# Reading a nanobody interface on a tyrosine phosphatase

Target, a protein-tyrosine-phosphatase from Pseudomonadota: MVQLPYRSVLFVCLGNICRSPLAEGVFRAVLAGEGKGGHVSIDSAGTNGYHTGEAPDRRSIRVARHHGIDISDQRCRQLTPGDFASFDLILGMDRGNMKAIAARQPAGATATAGLFNELALGEPQEIPDPYYGTDADFERVYRMVLAASKGLSRLF
Starting binder, a nanobody: EVQLVESGGGLVQPGGSLRLSCAASGRTSSIYFMGWFRQAPGKGRELVASIFTRSGSTYYPDSVEGRFTISRDNAKRMVYLQMNSLRAEDTAVYYCAAIARLGEDSPALYWGQGTQVTVSS

Folding the sequences together gives this model.
């Protein structure tokens, strides 16, 4: 048996405004609550760059704040080839994200890519995009992200 | 504990095929992720194929998509990597890896010792 090698994780969704900013904030909070956060790099990115430079969606900020997590200082960015060397794990929210990650993995990349829920919990369920949904959909996404983050923390 | 042993590496011409095997032993029922990684000289270990054992979900980077196929034989406790249309840039040591859940404690990552693949005319 060997120690797990993960010291960094990049959360990826389509636009980096709803799901991946929330995952970044929630996972950081989970690790901090477990006393593990001091040596872990945590970030998020989008498969596209349409929202580059914007804050997360106000609804994601609101749901995070309801649970004591402030993500309002995050700024959206697009996934880059360098991310595949800078992060040990690159985790997509849904299978569309995974296809986009596979298209962008450069030769010699060292990251392990996988679906967030599958790597964290062994569950094939995707984390759905709440963009066209209600505040209840954002709360549901928060709950899914929290559960996956607790499972993921065991790899760190 | 889980032990992984790779085999099937060798020298092959460009355009050729090779099938790698990974034999798993020990507490293999706890494995939920298996992957193939490759390491060229002076480079890190690159993920080229993975499979989740319960869902069967697979991942391939586009550089090998359509050429490489990961598969499992549960009865034989084997994972395979079928490599077709091989190219010089596929030359590397190939490692099998597995993530296993050890009861309710913590997951563990296991690596094989690697098998060399050389693609050369």
């Amino acid at each position: 048996m060997v120690q797990l090698p993960y010291r960094s994780v990049l959360f990826v969704c389509l636009g980096n405004i709803c799901r991946s900013p929330l995952a970044e904030g929630v996972f950081r909070a989970v690790l901090a609550g477990e006393g593990k956060g001091g040596h872990v790099s945590i970030d998020s990115a989008g498969t596209n760059g349409y929202h580059t430079g914007e804050a997360p969606d106000r609804r994601s900020i609101r749901v995070a704040r309801h649970h004591g997590i402030d993500i309002s200082d995050q700024r959206c960015r697009q996934l880059t080839p360098g991310d595949f060397a800078s992060f040990d794990l690159i985790l997509g929210m849904d299978r569309g994200n995974m296809k986009a990650i596979a298209a962008r993995q450069p030769a010699g990349a060292t990251a392990t890519a996988g679906l967030f829920n599958e790597l964290a919990l062994g569950e094939p369920q995707e984390i759905p995009d709440p963009y066209y949904g209600t505040d209840a959909d954002f709360e549901r996404v928060y709950r899914m992200v929290l559960a996956a983050s607790k499972g993921l923390s065991r790899l760190f | 504990e889980v032990q992984l042993v790779e085999s099937g590496g060798g020298l092959v011409q460009p355009g050729g095929s090779l099938r790698l095997s990974c034999a798993a032993s020990g507490r293999t029922s706890s494995i939920y992720f298996m992957g193939w990684f490759r390491q060229a000289p002076g480079k890190g270990r690159e993920l080229v194929a993975s499979i989740f054992t319960r869902s069967g979900s697979t991942y391939y980077p586009d550089s090998v998509e359509g050429r490489f196929t990961i598969s499992r034989d549960n009865a034989k406790r084997m994972v395979y990597l079928q490599m077709n249309s091989l190219r010089a840039e596929d030359t590397a040591v190939y490692y099998c890896a597995a993530i296993a859940r050890l009861g309710e404690d913590s997951p563990a990552l296991y690596w094989g010792q690697g098998t060399q693949v050389t693609v050369s005319s």

## The site and the starting contacts

Every structure and every binding outcome here was computed; nothing was measured in a laboratory.

The binder sat on a surface built from several pieces of the target: the N-terminal segment from Met1 to Tyr6, the helical residues Met98 to Ala103, the stretch from Gln105 to Ala113, the patch from Glu118 to Gly122, and the C-terminal pair Arg154 and Leu155. Much of this is greasy, with a few charged or polar groups among it.

In CDR1, the binder's Tyr32 hydrogen-bonded through its side chain to the backbone of the target's Leu119, while Phe33 packed against Thr112. In CDR2, Phe52 covered Glu118 and Leu119, Arg54 formed a salt bridge with Glu123, and Ser55 and Ser57 both hydrogen-bonded to Glu118. Tyr59 packed among Met98, Ile101, Ala102 and Ala113. CDR3 lay near Arg154 and Leu155. This design was the first current lead.

## CDR3, from its middle to its end

The first mutant carried Y110L, near the end of CDR3. The variant was thought to leave this binder far less able to bind the target, so the current lead stayed. Tyr110 had made only marginal contact with the target's Met1, and the modelled complex with leucine was too uncertain to read. Contacts this slight do not explain so large a predicted loss.

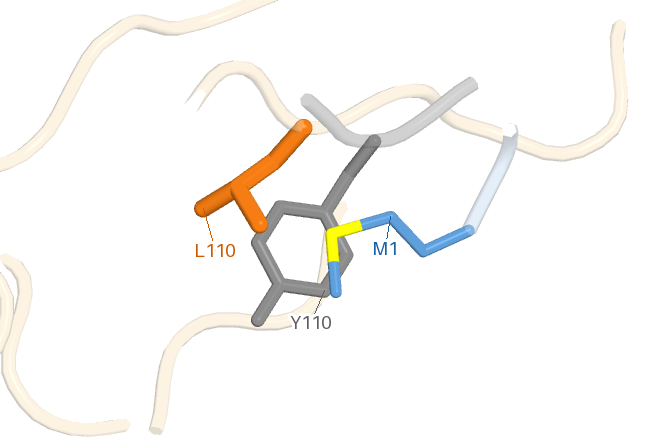
Y110L in CDR3, with the old side chain in gray, the new one in orange and the target's Met1 in blue. Only one of the repeated predictions is pictured each time, with dashes for its possible hydrogen bonds; some don't hold up in repeat predictions, and the text doesn't count them.

The second mutant tested L102D, in the middle of CDR3. Its predicted annotation was affinity-reducing, a plain rather than a large loss, and the current lead was kept. Neither Leu102 nor Asp102 had a steady partner on the target. The one recorded change lay nearby, where the backbone of the binder's Glu104 lost its hydrogen bond to Arg154. That may have contributed, but the contacts give no firm explanation.

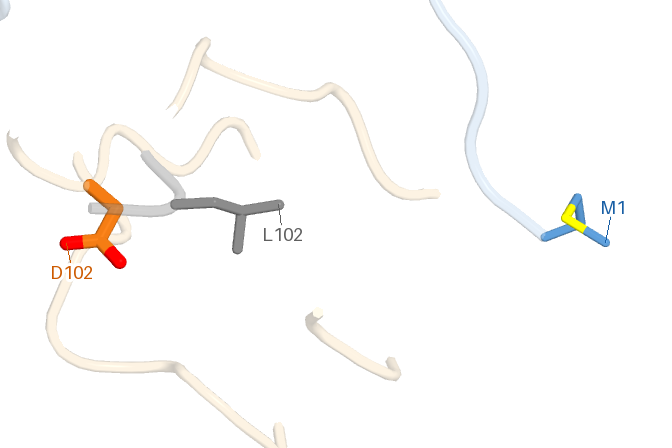
L102D in CDR3, shown with the target's Met1.

## From Glu118 to the target's N-terminus

Next came F52L, in CDR2. Following this mutation, the binder was predicted to bind the target far more weakly, and the current lead stood. Phe52 had packed on the target's Glu118 and Leu119. Leucine is also greasy, but it is smaller and has no aromatic ring, so it probably covered that patch less well. No dependable pose emerged to show its contacts directly.

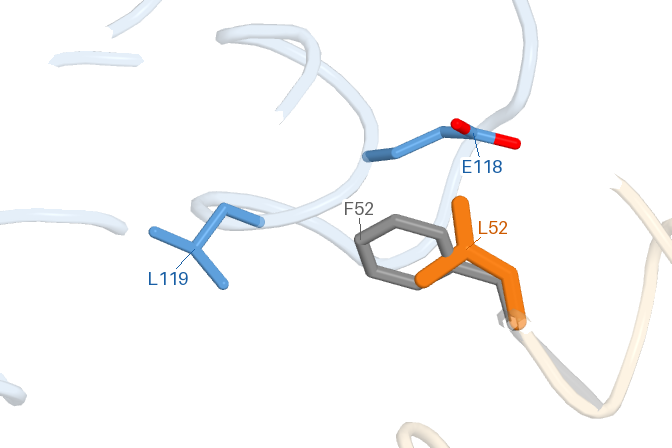
F52L laid onto the current lead's pose, beside the target's Glu118 and Leu119.

The fourth mutant combined R54H/L109Q/Y110L, one mutation in CDR2 and two at the end of CDR3. The variant was thought to leave this binder better able to bind the target, and it became the current lead. His54 gave up the salt bridge with Glu123 and only grazed Gly122. Gln109, in contrast, hydrogen-bonded to the target's Tyr6 and packed on it, where Leu109 had made only glancing contact with Val2 and Leu4. Leu110 touched Met1 and Val2 lightly. The polar glutamine plausibly suited Tyr6 better, but the three mutations arrived together, so none can claim the gain alone.

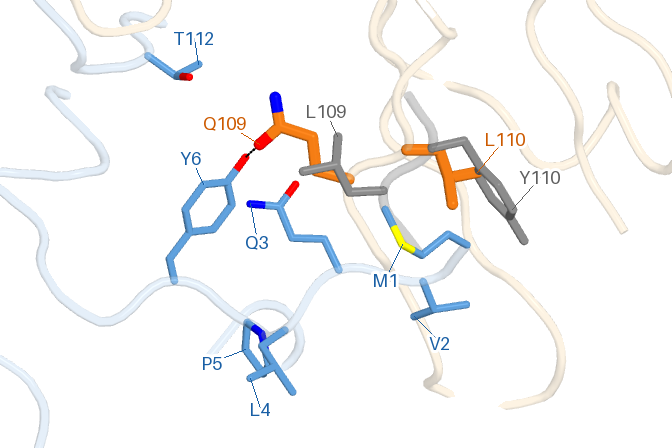
L109Q/Y110L at the end of CDR3, among the target's residues Met1 to Tyr6 and Thr112.

Y32M then altered CDR1. The predicted annotation was strongly affinity-reducing, and the current lead was retained. Tyr32 had packed on Leu119 while its side chain hydrogen-bonded to that residue's backbone. Methionine could still offer a greasy surface, but it has no hydroxyl group, so losing that bond is a likely part of the problem. The model did not settle on a trustworthy arrangement.

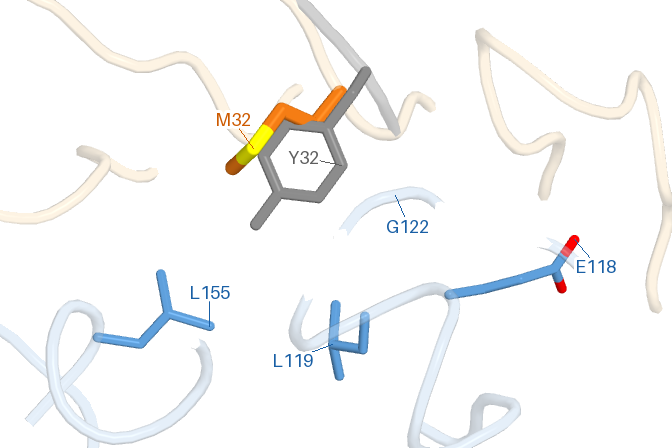
Y32M laid onto the current lead's pose, near the target's Glu118, Leu119, Gly122 and Leu155.

F52R returned to CDR2. Following this mutation, the binder was predicted to bind the target far more weakly, and the current lead did not change. Arginine is long and positively charged, and Glu118 is negative, so a favorable pairing might have seemed possible. The more likely reading is that charge could not replace an aromatic ring resting on Leu119 as well as Glu118. Again, the predicted pose was too unsure to show new contacts.

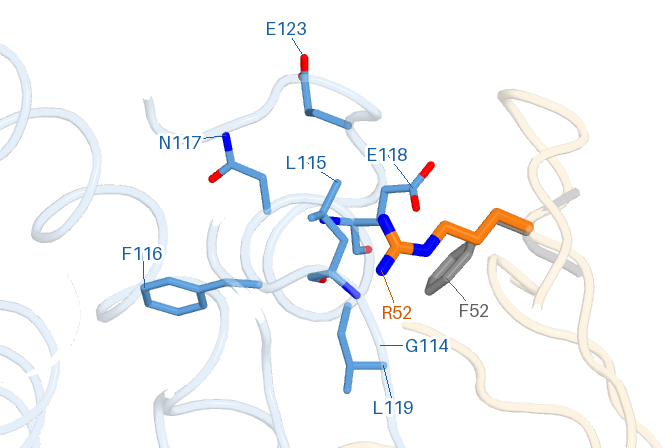
F52R laid onto the current lead's pose, with the target's Gly114 to Leu119 and Glu123.

## CDR3 again, and the pocket around Tyr59

L102D was now tried in the new background. The variant was thought to leave this binder better able to bind the target, and it became the current lead. Asp102 still had no steady contact of its own, but Gln109 now hydrogen-bonded to Thr112 as well as Tyr6. The aspartate's influence was therefore probably indirect. The same mutation had been predicted to weaken the starting design, which shows how much its effect depended on the rest of the binder.

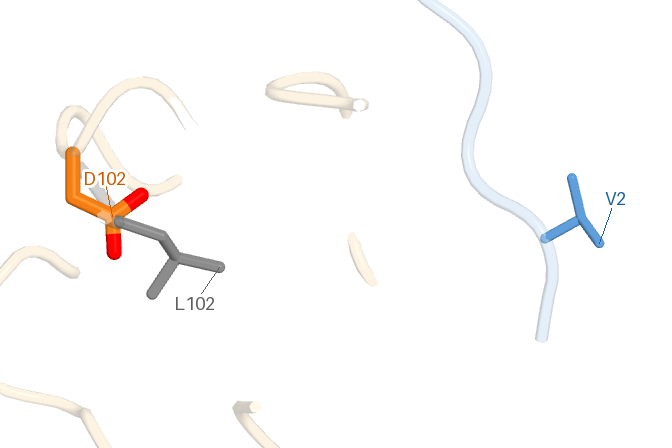
L102D in the later background, shown with the target's Val2.

The next mutant joined Y32H/S55Q/Y59L, across CDR1 and CDR2. Its predicted annotation was strongly affinity-reducing, and the current lead remained. Three contact points changed at once: Tyr32 at Leu119, Ser55 at Glu118 and Pro124, and Tyr59, which packed on Met98, Ile101, Ala102 and Ala113 and hydrogen-bonded to Gln105. Leucine at 59 could not make that hydrogen bond through its side chain, but the combination does not reveal which mutation did the damage.

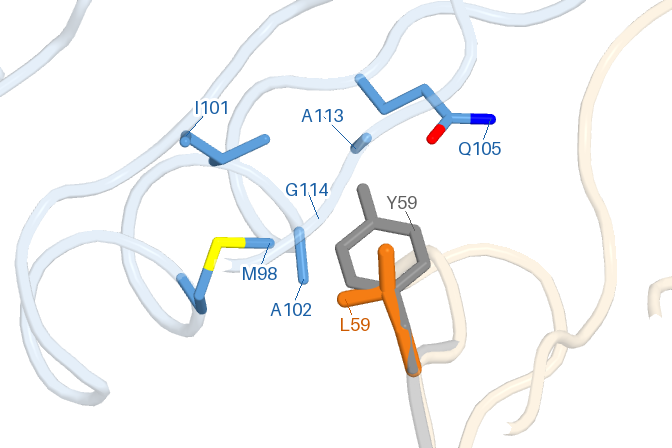
Y59L laid onto the current lead's pose, amid the target's Met98, Ile101, Ala102, Gln105, Ala113 and Gly114.

Q109L followed, restoring the leucine of the starting design at that position. After this mutation, the binder was predicted to bind the target far more weakly, and the current lead was unchanged. Gln109 had hydrogen-bonded to Tyr6 and Thr112, and leucine's side chain cannot form such bonds. Their loss is a reasonable explanation, although no reliable pose was available to confirm it.

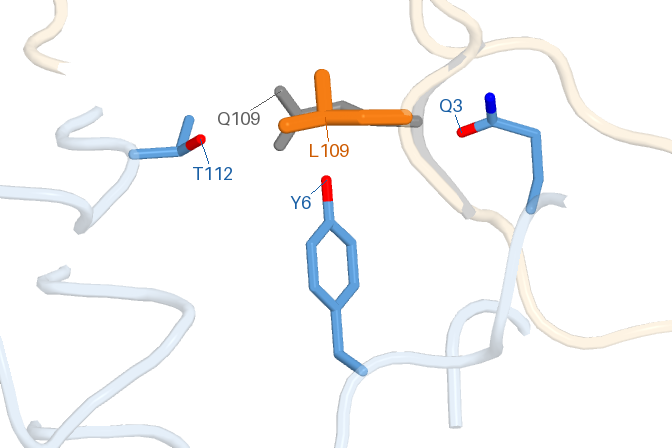
Q109L laid onto the current lead's pose, facing the target's Gln3, Tyr6 and Thr112.

## CDR1 and Arg101

F33H changed the CDR1 residue that packed on Thr112. The variant was thought to leave this binder far less able to bind the target, and the current lead held. Histidine is aromatic too, but smaller and more polar than phenylalanine, so it was probably a poorer packing partner here. Its own contacts could not be read with confidence.

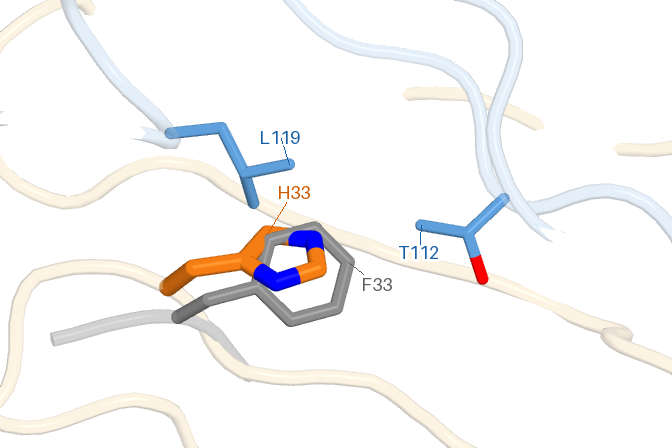
F33H in CDR1, near the target's Thr112 and Leu119.

The next mutant carried Y32D/R101K/L110I. Its predicted annotation was strongly affinity-reducing, and the current lead was kept. Tyr32 had served Leu119, Arg101 had hydrogen-bonded to the backbone of Ala120 and packed on Leu121, and Leu110 had packed on Gln3. A small, charged aspartate seems a poor stand-in for tyrosine at Leu119, but the three effects cannot be separated, and the pose was unresolved.

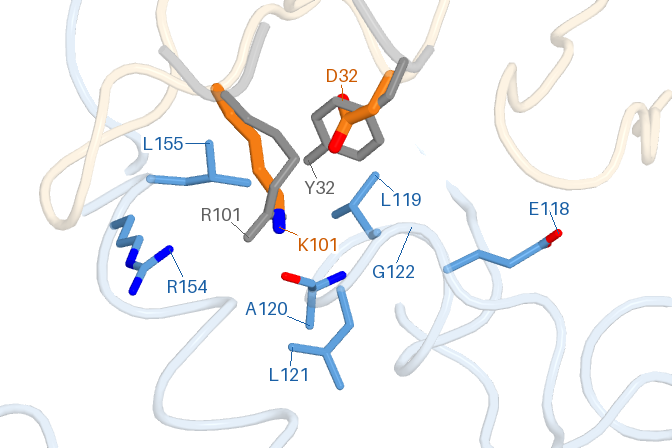
Y32D and R101K laid onto the current lead's pose, beside the target's Glu118 to Gly122, Arg154 and Leu155.

R101K was then examined alone. Following this mutation, the binder was predicted to bind the target more weakly, a plain loss, and the current lead stayed. Lysine kept the positive charge, and with it the unhelpful nearness to the target's Arg154, but lost the hydrogen bond to Ala120 and the packing on Leu121. The binder's Ile99 also lost its contact with Leu155. Charge alone evidently did not reproduce arginine's role in the model.

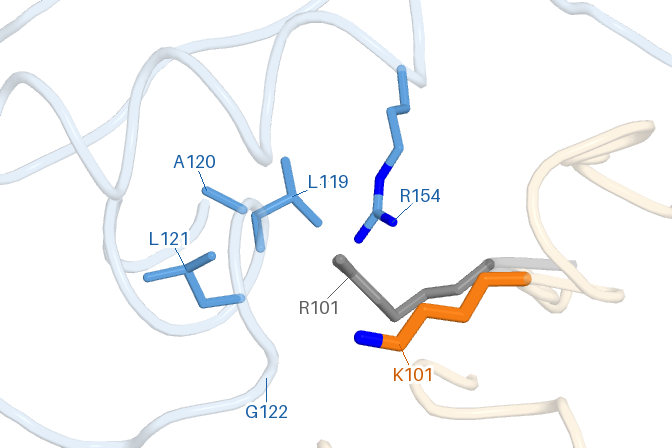
R101K in CDR3, near the target's Leu119 to Gly122 and Arg154.

## CDR2 and its neighbors

S55G/S57T/L110S came next. The variant was thought to leave this binder far less able to bind the target, so the current lead was retained. Thr57 preserved the hydrogen bonds to Arg95 and Glu118. Gly55, with no side chain to offer, merely brushed Glu118, and Ser110 lost the packing on Gln3. Gln109 also lost its contacts with Tyr6 and Thr112. The losses probably lay outside position 57, but their shares are unknown.

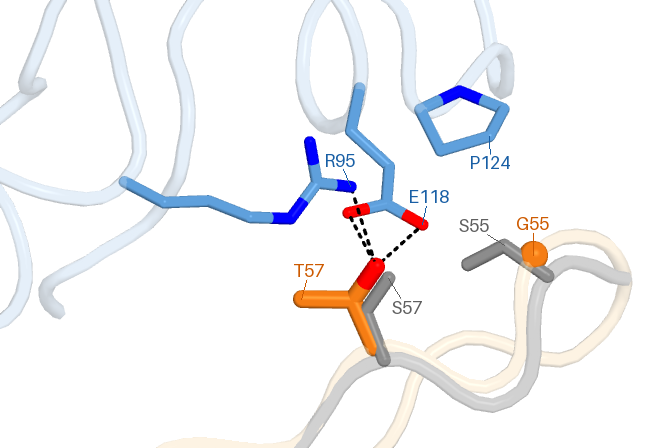
S55G and S57T in CDR2, with the target's Arg95, Glu118 and Pro124.

F52A trimmed the CDR2 phenylalanine to a single methyl group. The predicted annotation was strongly affinity-reducing, and the current lead stood. Alanine was probably too small to cover Glu118 and Leu119, though the model offered no firm pose.

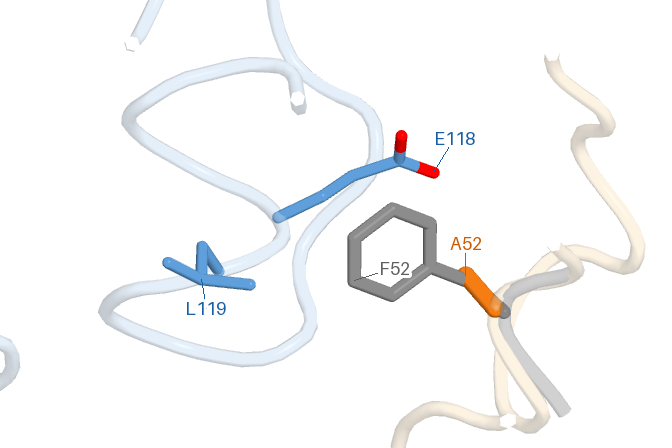
F52A laid onto the current lead's pose, beside the target's Glu118 and Leu119.

S55D placed an acid where serine had hydrogen-bonded to Glu118. Following this mutation, the binder was predicted to bind the target far more weakly, and the current lead was unchanged. Two negative charges close together would be expected to repel, which is a likely reason, although the pose itself was uncertain.

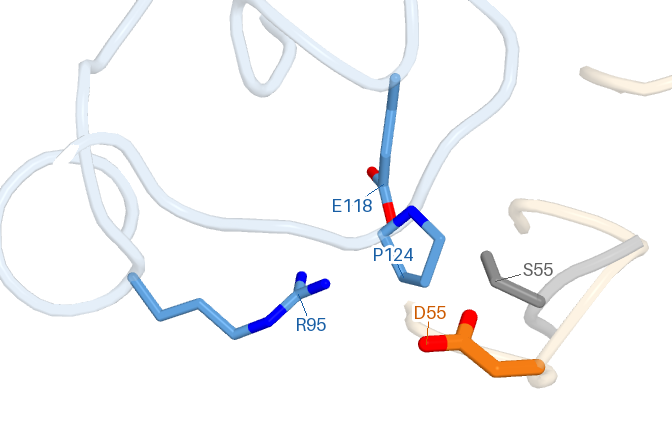
S55D in CDR2, near the target's Arg95, Glu118 and Pro124.

The last mutant combined F33W/T53V/Q109L. The variant was thought to leave this binder far less able to bind the target, and the current lead was kept. Q109L had already been predicted to cause a large loss by itself, so it may account for much of this one. Thr53 had no steady target contact, and the effect of the bulkier Trp33 cannot be isolated.

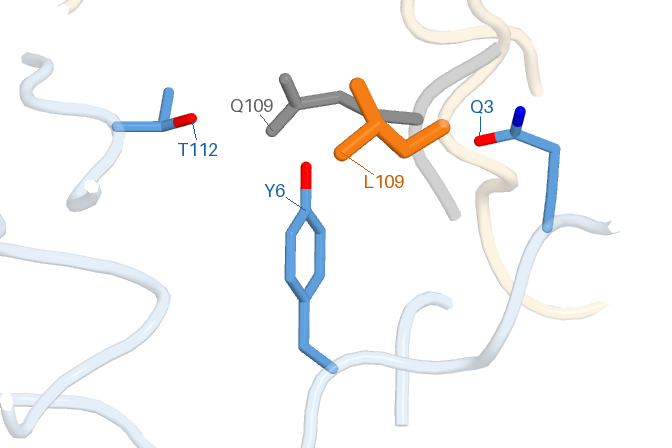
Q109L laid onto the current lead's pose, facing the target's Gln3, Tyr6 and Thr112.

## The final complex

The best design overall was the L102D mutant built on R54H/L109Q/Y110L. It was predicted to bind far better than the starting nanobody.

Final binder: EVQLVESGGGLVQPGGSLRLSCAASGRTSSIYFMGWFRQAPGKGRELVASIFTHSGSTYYPDSVEGRFTISRDNAKRMVYLQMNSLRAEDTAVYYCAAIARDGEDSPAQLWGQGTQVTVSS

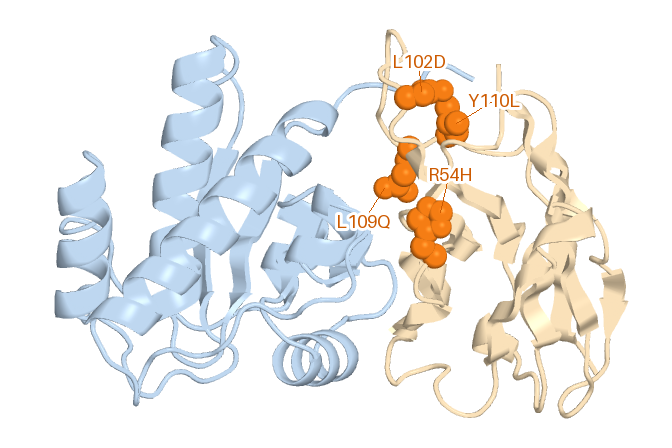
The whole final complex, with the target in pale blue, the binder in pale orange and the side chains that differ from the start as orange spheres.

## What this target wants from a binder

The predictions favor a large aromatic side chain at position 52, over the target's Glu118 and Leu119: leucine, alanine and arginine each fared far worse. They also favor tyrosine at 32, which combines packing with a side-chain hydrogen bond to Leu119; methionine failed alone, while histidine and aspartate were tried only in combinations. Phenylalanine suited position 33 better than histidine, with tryptophan still unresolved.

At 55, a small, neutral, hydrogen-bonding serine looks best beside Glu118. An added acid is best avoided, and the glycine and glutamine results, both from combinations, remain suggestive only. Threonine at 57 kept serine's hydrogen bonds, but its own effect is unknown. Tyr59 appears well placed, though leucine there was never tested alone.

In CDR3, the predictions favor glutamine at 109, facing Tyr6 and Thr112, and arginine rather than lysine at 101. Leucine at 110 was part of the best design, yet it fared badly when introduced alone into the start, with leucine still at 109. Asp102 also helped only in the later background. Neighboring CDR3 positions are therefore best judged together, and a mutation that fails in one background may deserve another look in the next.